Designing a minibinder against a Xanthomonadales nucleoprotein/polynucleotide-associated enzyme

An arginine that follows two glycines marks the binding site on this nucleoprotein/polynucleotide-associated enzyme from Xanthomonadales. It offers a charged tip for a salt bridge and a long stem for nonpolar packing. Every structure and binding effect described here comes from computational prediction rather than measurement.

Target sequence: MSDSLRDQLLKAGFKPSPKPPQKAKPHPRPTAHKPEPGKPRAPAEPDLAQAFALRAKSDRAEREAAEREAREKAAEKKERKRKLQVLLEGKAQNQADAEQARNFEFAGKIRRVYVTPEQLQQLNRGELGVLMHGGRALVVARDVALAAQAIAPETVALLVDPDAPAEDDGIPDDLVW

Starting binder, 68 residues: QSLYEIAREIFYLNLGYFSYELGFPFTESDINKLEKKFLDDAKYYKIDDYELIYDMGYYMLEDFVDDN

Backbone model:
Amino acid sequence: MSDSLRDQLLKAGFKPSPKPPQKAKPHPRPTAHKPEPGKPRAPAEPDLAQAFALRAKSDRAEREAAEREAREKAAEKKERKRKLQVLLEGKAQNQADAEQARNFEFAGKIRRVYVTPEQLQQLNRGELGVLMHGGRALVVARDVALAAQAIAPETVALLVDPDAPAEDDGIPDDLVW
Amino acid sequence: QSLYEIAREIFYLNLGYFSYELGFPFTESDINKLEKKFLDDAKYYKIDDYELIYDMGYYMLEDFVDDN
């Protein structure tokens, strides 16, 4: 039974310590060598106490500005996520028995989505598109893909322009065969 | 080891990150529902790339944390 990780998390993780959330990072490796600590600082002069207070006030203002910017960016991200969730509800046309792979490039890697032969033709004609949302490749109608592009263009992984000419990678015209 | 057995391991790695590193207090009921949905989606969308499985688990848990 390969549930030991689940059991460890269930026993230890149901009441985590109340720490503020932090952005995801790789697990830090311990790199501490024991440097010799320096001597304590000499006592501050009176002018240094005023300079320290001015520095602390400036640091607080910078921290508050960064916190406000982070809240604004988080609010923007949450709003786009909400718009995408509403837009995409009930719009995925993926079919469980579809067996034809359609490859596409996303984030520098070749990905695939499985479609029916009719859907493959619709994708190649630009009547369907592929979105990457929540780690899933969603097959959606062109109108849905355009609306998603307007909200978050990075979500659109494949959307063929039906009016675009096919000359970009064409064979030179001086070849008969 | 089958890809779906590995998918369960990857789901619990993601769960551990949100539970231990970010401090979110998942209940056992939450975990059971999320695991089932994750495995069902992995099968339905025919995810066969470990990176995509990891990303799907990460975003599914992030969405749950953001909504709760």

In the starting model that arginine, target Arg136, pairs with binder Asp41 and lies against binder Tyr45 and Met56. Binder Tyr44 and Lys46 hydrogen-bond to the backbone of a target loop. Binder Asp49 pairs with target Arg111, binder Glu51 with target Lys109, and binder Asp63 and Asp66 with target Lys81.

All mutations are in the binder. Each variant is made from the current lead, initially the starting binder, and its mutations are kept only if it replaces that lead.

Variant 1. The pair p.Leu13Ile and p.Gly16Pro is predicted to leave binding about the same. Neither helix 1 position holds a steady target contact before or after. Proline often distorts a helix, but here the binder shifts with no evident penalty.

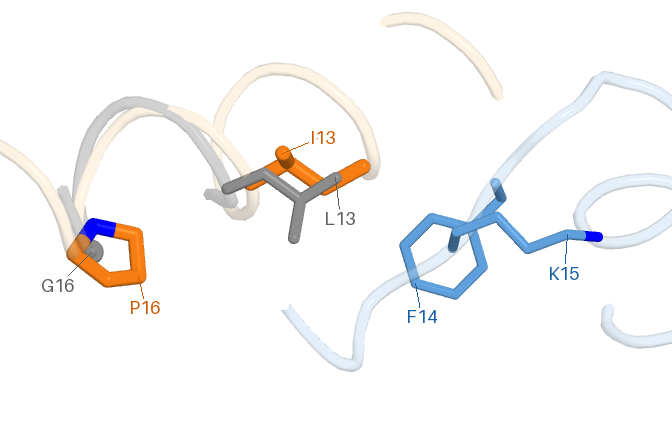
Mutations p.Leu13Ile and p.Gly16Pro near target Phe14 and Lys15, with the old binder overlaid on the new pose, old side chains gray, new ones orange and target residues blue. Each close-up shows one of several predicted models, with close polar atoms joined by dashes; the text goes by what most predictions agree on, which may be fewer bonds.

Variant 2. Together, p.Pro25Val, p.Asn32Trp and p.Asp41Trp are predicted to weaken binding. Of the binder residues replaced, only Asp41 engages the target, and tryptophan cannot reproduce its salt bridge to target Arg136. That loss is a plausible cause, although the mutations arrive together and the new complex cannot be modelled reliably.

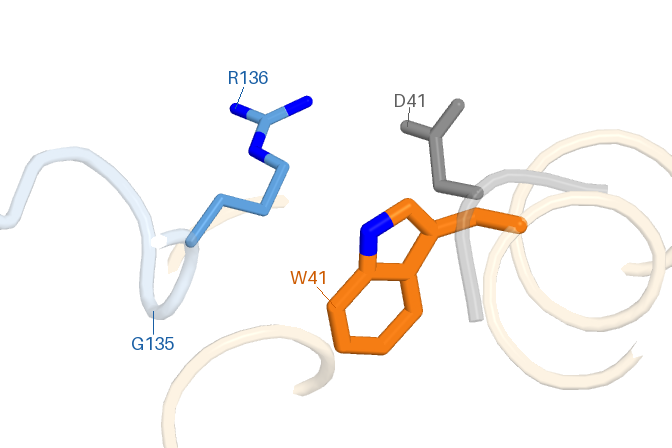
Mutation p.Asp41Trp beside target Gly135 and Arg136, overlaid on the earlier pose.

Variant 3. With p.Ile47Leu and p.Glu62Ser, predicted binding is essentially unchanged. In the current lead, binder Ile47 only grazes target Gly135 from a loop, and binder Glu62 grazes target Lys81 from helix 3, so there may be little to lose. The variant's own placement is uncertain.

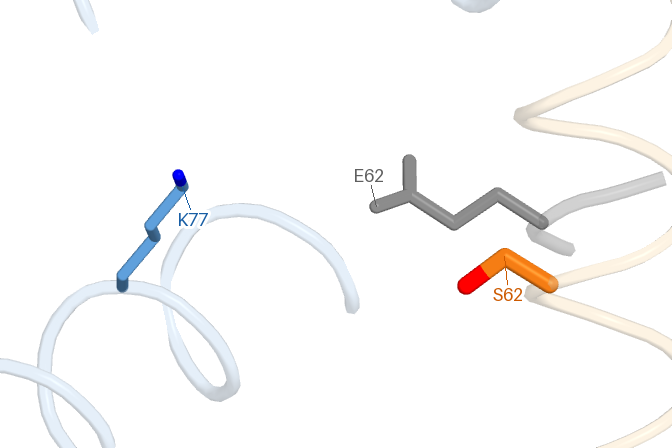
Mutation p.Glu62Ser, shown with target Lys77.

Variant 4. Combining p.Tyr44Asn, p.Asp48Trp and p.Met56Leu is predicted to weaken binding. Binder Tyr44 normally rests against target Asn94 and Ala96, and binder Met56 against target Gly135 and Arg136, while binder Asp48 just reaches target Arg112 and Tyr114. Lost packing or a bulky ring replacing an acid could each contribute, but there is no dependable pose to inspect.

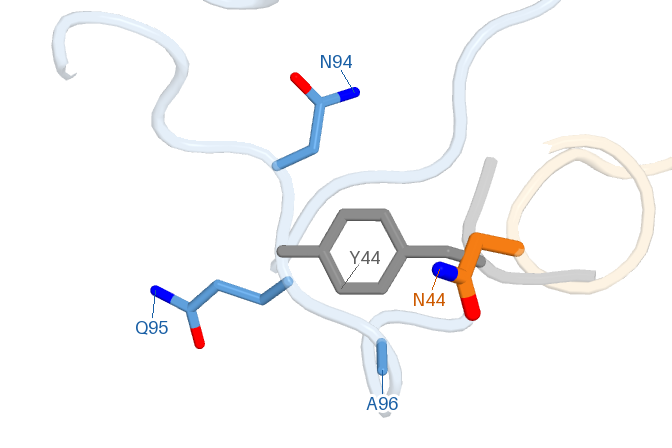
Mutation p.Tyr44Asn with target Asn94, Gln95 and Ala96, overlaid on the earlier pose.

Variant 5. Mutations p.Leu22Ile and p.Asn32Asp have little predicted effect on binding. The binder moves, but these positions in helices 1 and 2 remain without lasting target contacts, which may explain the tolerance.

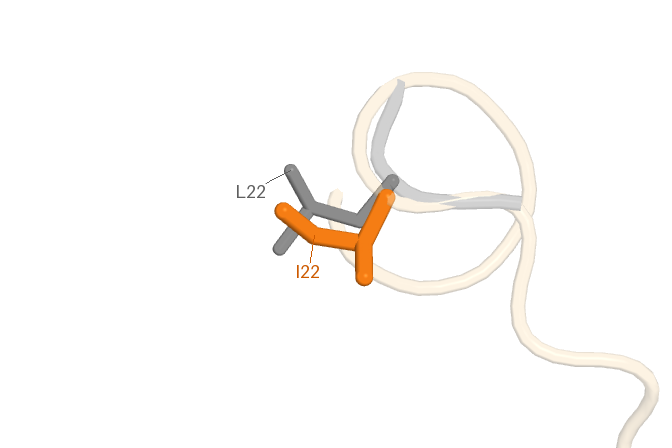
Mutation p.Leu22Ile, with the old binder overlaid on the new pose and no target residue near enough to draw.

Variant 6. The set p.Glu9Asp, p.Asn32Leu and p.Glu62Asp is predicted to weaken binding. The only contact at stake is a marginal one between binder Glu62 and target Lys81, and the variant has no reliable pose, so contacts do not explain the result. Aspartate's lower helix propensity relative to glutamate might play a part.

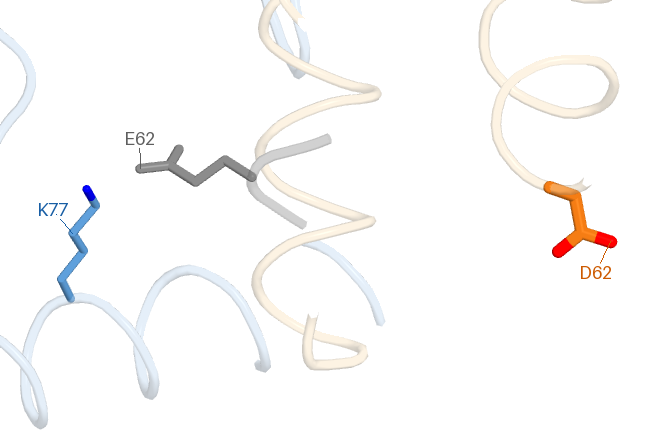
Mutation p.Glu62Asp near target Lys77, overlaid on the earlier pose.

Variant 7. Introducing p.Tyr20Leu and p.Tyr45Gln leaves predicted binding much as it is. Binder position 20 has no steady partner. Binder Gln45 gives up the tyrosine's packing with target Asn94, Arg136 and Leu138 and merely brushes target Tyr114. A shifted pose may compensate: binder Asp49 hydrogen-bonds to target Tyr114, and binder Lys37 escapes the like charge of target Arg136.

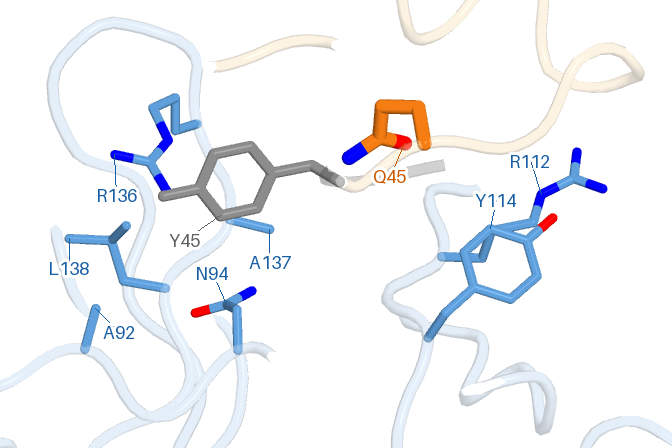
Mutation p.Tyr45Gln among target Ala92, Asn94, Arg112, Tyr114, Arg136, Ala137 and Leu138.

Variant 8. For p.Tyr12Asn with p.Leu22Ala, no appreciable change in binding is predicted. Both shorten helix 1 side chains, and although the pose changes, neither position engages the target consistently in either model.

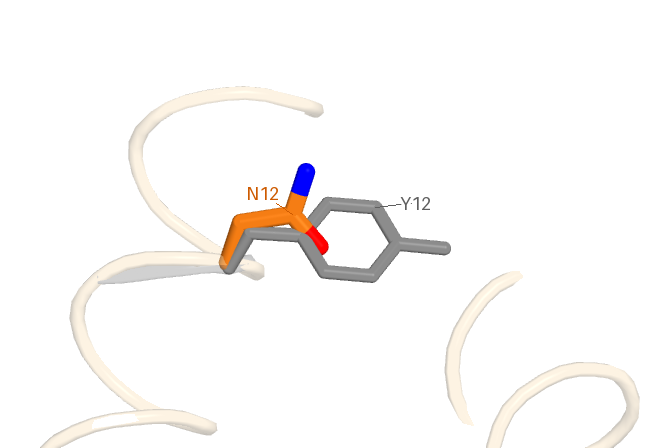
Mutation p.Tyr12Asn, with the old binder overlaid on the new pose and no target residue within drawing range.

Variant 9. The pair p.Glu9Gln and p.Leu52Asp is predicted to strengthen binding greatly. In helix 3, binder Leu52 only skims target Arg111, Met132 and Gly135, whereas Asp52 forms salt bridges with target Lys109 and Arg111. As the pose shifts, the previously unengaged binder position 9 meets target Ala12, and binder Tyr59 meets target Gly135. Matching an acid to two basic neighbours is a likely explanation, though the mutations are not separated. This variant becomes the current lead.

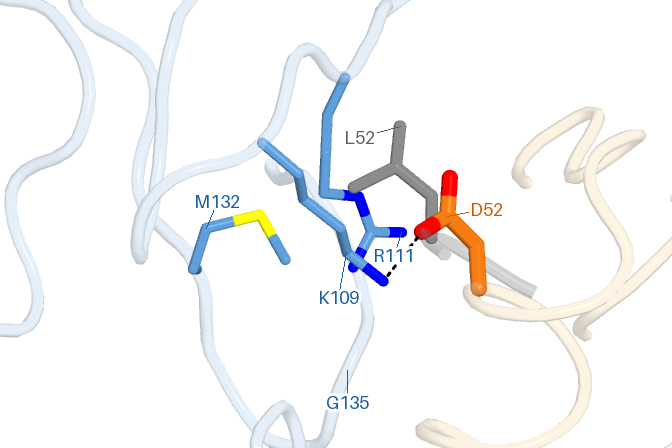
Mutation p.Leu52Asp with target Lys109, Arg111, Met132 and Gly135.

Variant 10. Together, p.Thr27Ser, p.Ala42Val and p.Met60Leu are predicted to weaken binding. Binder positions 27 and 42 have no steady target partners, and position 60 keeps its glancing contact with target Arg136. The pose shifts, but the contacts offer no clear cause.

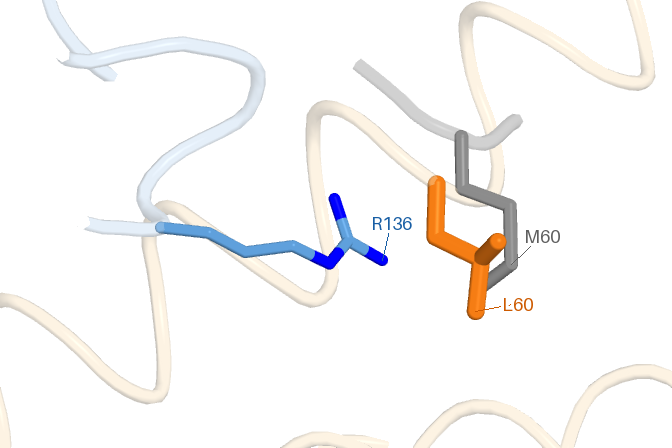
Mutation p.Met60Leu beside target Arg136.

Variant 11. The loop mutations p.Ile47Trp, p.Asp48Gln and p.Asp49Glu are predicted to weaken binding sharply. In the current lead, binder Asp48 forms a salt bridge with target Arg112 and a hydrogen bond with target Tyr114. Neutral glutamine keeps the hydrogen bond but loses the bridge, suggesting that charge matters here. Its neighbours may also contribute as the pose moves: binder Trp47 loses a light touch on target Gly135, and binder Glu49 only just reaches target Arg112.

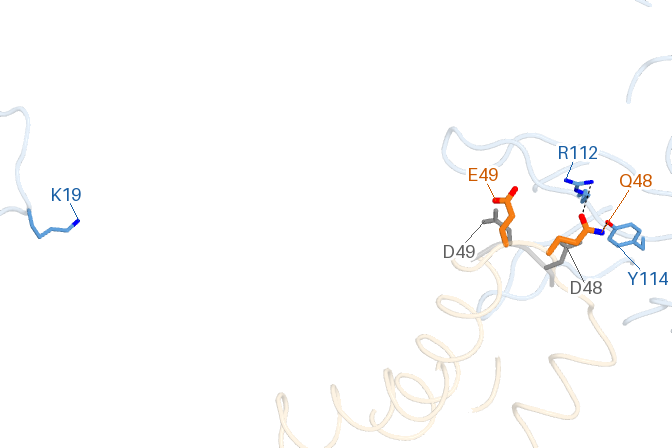
Mutations p.Asp48Gln and p.Asp49Glu with target Lys19, Arg112 and Tyr114.

Variant 12. With p.Tyr12Asn, p.Asp41Ala and p.Glu62Tyr, binding is predicted to weaken greatly. Binder Tyr12, unengaged when variant 8 replaces it, now hydrogen-bonds to target Gln8 and lies against target Leu9; asparagine retains only a faint touch on the leucine. Binder Ala41 cannot pair with target Arg136, and binder Tyr62 scarcely meets target Lys81. The shifted binder also loses the bridge from its Asp52 to target Lys109, so several losses probably add up.

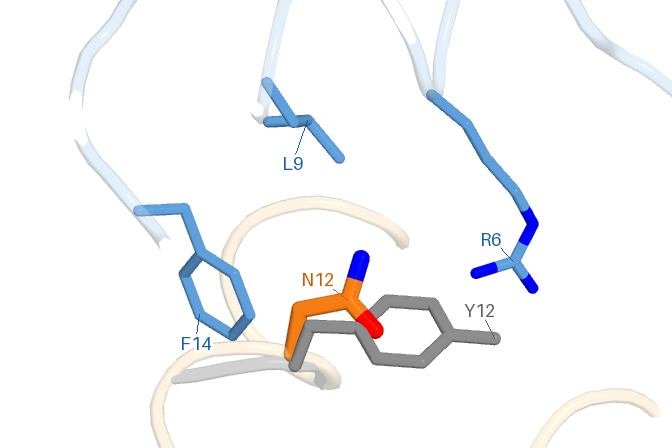
Mutation p.Tyr12Asn near target Arg6, Leu9 and Phe14, with the old binder overlaid on the new pose.

Variant 13. Combining p.Gln9Glu, p.Gly16Ala and p.Asp52Glu is predicted to weaken binding severely. In the current lead, binder Gln9 contacts target Ala12, binder Gly16 grazes target Leu9, and binder Asp52 bridges target Lys109 and Arg111. Glutamate preserves the charge at position 52 but may be too long for that arrangement. This remains tentative, since helix 1 also changes and no trustworthy pose emerges.

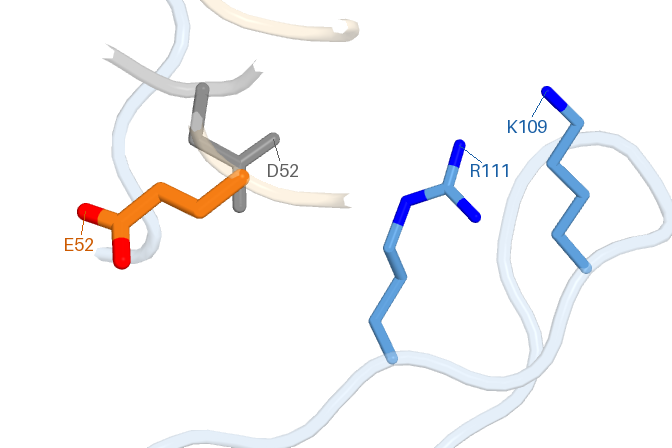
Mutation p.Asp52Glu with target Lys109 and Arg111.

Variant 14. The set p.Lys33Glu, p.Ile47Leu and p.Met60Leu is predicted to strengthen binding. The pose shifts, yet contacts explain little: binder Leu47 adds a slight touch on target Arg111, binder Leu60 still grazes target Arg136, and binder Glu33 has no steady partner. The charge reversal may suit this basic surface at a distance. Both leucines appear in earlier combinations without a gain, and no mutation can be credited alone. All three pass into the current lead.

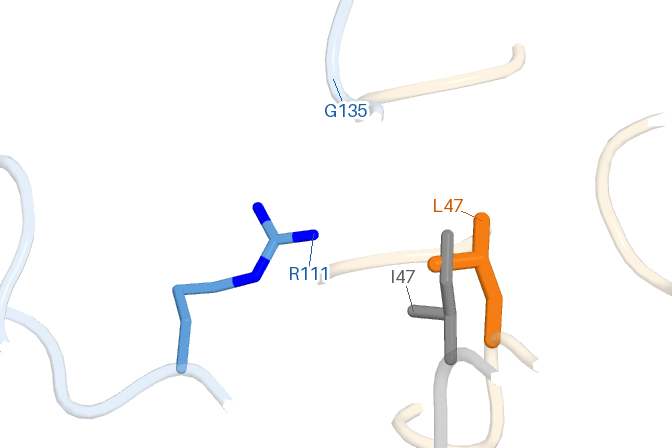
Mutation p.Ile47Leu near target Arg111 and Gly135.

Variant 15. Mutations p.Leu47Ile and p.Asp48Glu are predicted to weaken binding greatly. Binder Glu48 keeps the bonds to target Arg112 and Tyr114, while binder Ile47 brushes target Arg136 instead of Arg111. The binder moves, separating its Asp52 from target Lys109, its Tyr45 from target Ala137 and its Met56 from target Gly135. These losses seem to outweigh a new bridge between binder Glu62 and target Lys81.

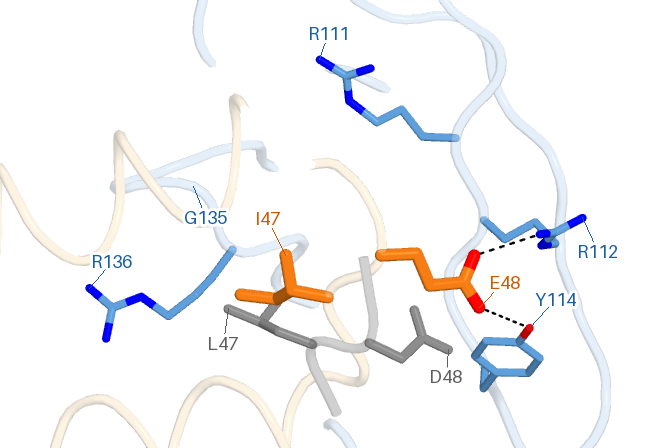
Mutations p.Asp48Glu and p.Leu47Ile with target Arg111, Arg112, Tyr114, Gly135 and Arg136.

Variant 16. Replacing three tyrosines through p.Tyr12Phe, p.Tyr50Ile and p.Tyr58Ile is predicted to weaken binding. Binder Tyr58 lies along target Pro18, Lys19, Pro20 and Pro21 and hydrogen-bonds to the lysine's backbone; isoleucine keeps none of this. Aromatic rings pack well against prolines, making that loss a reasonable suspect. However, binder position 12 also trades target Leu5 for Arg6 and Leu9, and binder Asp52 loses its bridge to target Lys109. Binder position 50 stays unengaged.

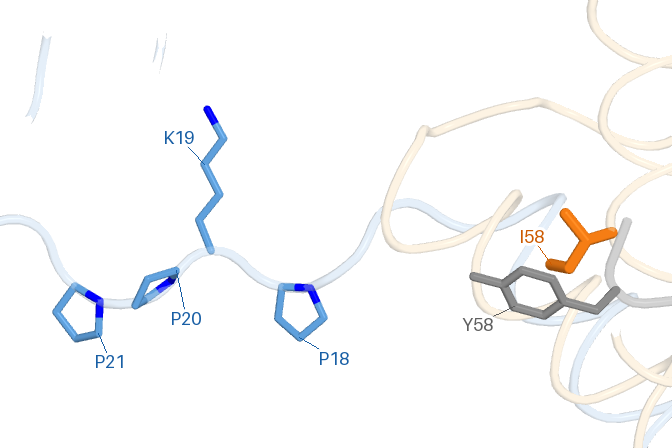
Mutation p.Tyr58Ile beside target Pro18, Lys19, Pro20 and Pro21.

Variant 17. With p.Ala42Val and p.Tyr54His, binding is predicted to strengthen. In helix 3, binder Tyr54 rests on target Pro18, whereas the smaller His54 rests on target Ser17, perhaps a better polar match. Binder Val42, also present in variant 10, makes no steady target contact, though an indirect contribution is possible. Both mutations join the current lead.

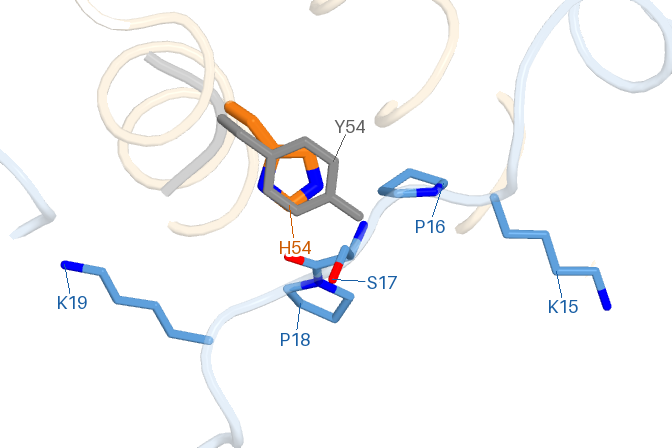
Mutation p.Tyr54His with target Lys15, Pro16, Ser17, Pro18 and Lys19.

Variant 18. The pair p.Tyr12Phe and p.Asn14Pro is predicted to weaken binding. Binder position 12 loses a faint contact with target Leu9, and position 14 has no steady partner either way. Proline may distort helix 1 here and so alter the pose. Despite some new packing elsewhere, binder Tyr44 loses its hold on target Ala92, and binder Tyr45 leaves target Ala137.

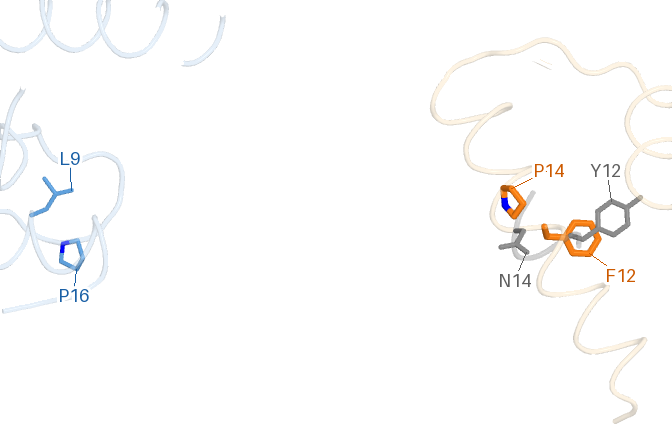
Mutations p.Tyr12Phe and p.Asn14Pro with target Leu9 and Pro16.

The best design overall is variant 17, which carries p.Glu9Gln, p.Lys33Glu, p.Ala42Val, p.Ile47Leu, p.Leu52Asp, p.Tyr54His and p.Met60Leu. Its interface is modelled with confidence, and its predicted binding is far stronger than that of the starting binder.

Final sequence: QSLYEIARQIFYLNLGYFSYELGFPFTESDINELEKKFLDDVKYYKLDDYEDIHDMGYYLLEDFVDDN

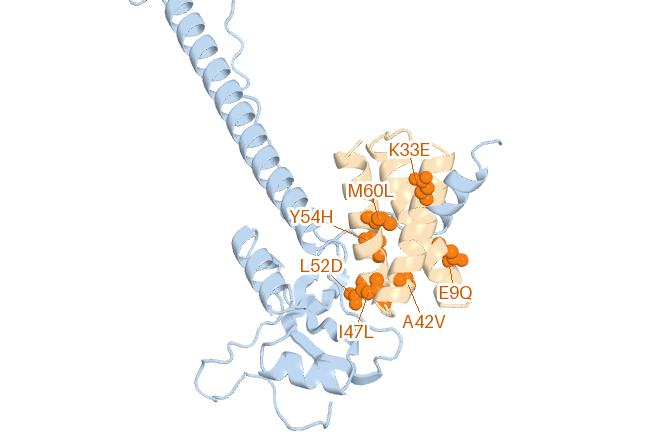
The whole final complex, with the target pale blue, the binder pale orange and side chains that differ from the start as orange spheres.

The predictions favor a binder that meets this target's basic surface with well-placed acids. Binder Asp41 pairs with target Arg136, binder Asp48 with target Arg112, and binder Asp52 with target Lys109 and Arg111. Binder Asp49 and Glu51 also engage target Lys109, while binder Asp63 and Asp66 share target Lys81.

Around those charges, the models favor packing and backbone hydrogen bonds. Binder Tyr44 and Lys46 hold the target loop from Ala92 to Ala98. Binder Tyr45, Met56 and Tyr59 cover the target stretch from Gly134 to Leu138, although glutamine is tolerated at binder position 45 in one early variant. Toward the target's amino terminus, binder Leu13 supplies nonpolar contact with target Leu9 and Pro16, and the rings of binder His54 and Tyr58 meet target Ser17 and Pro18.

The changes to avoid, each judged only alongside other mutations, are removing the acid at binder position 41 or 48, lengthening aspartate to glutamate at 48 or 52, removing the ring at 44 or 58, and placing proline at 14. For predicted binding to this target, an acid's reach appears to matter as well as its charge.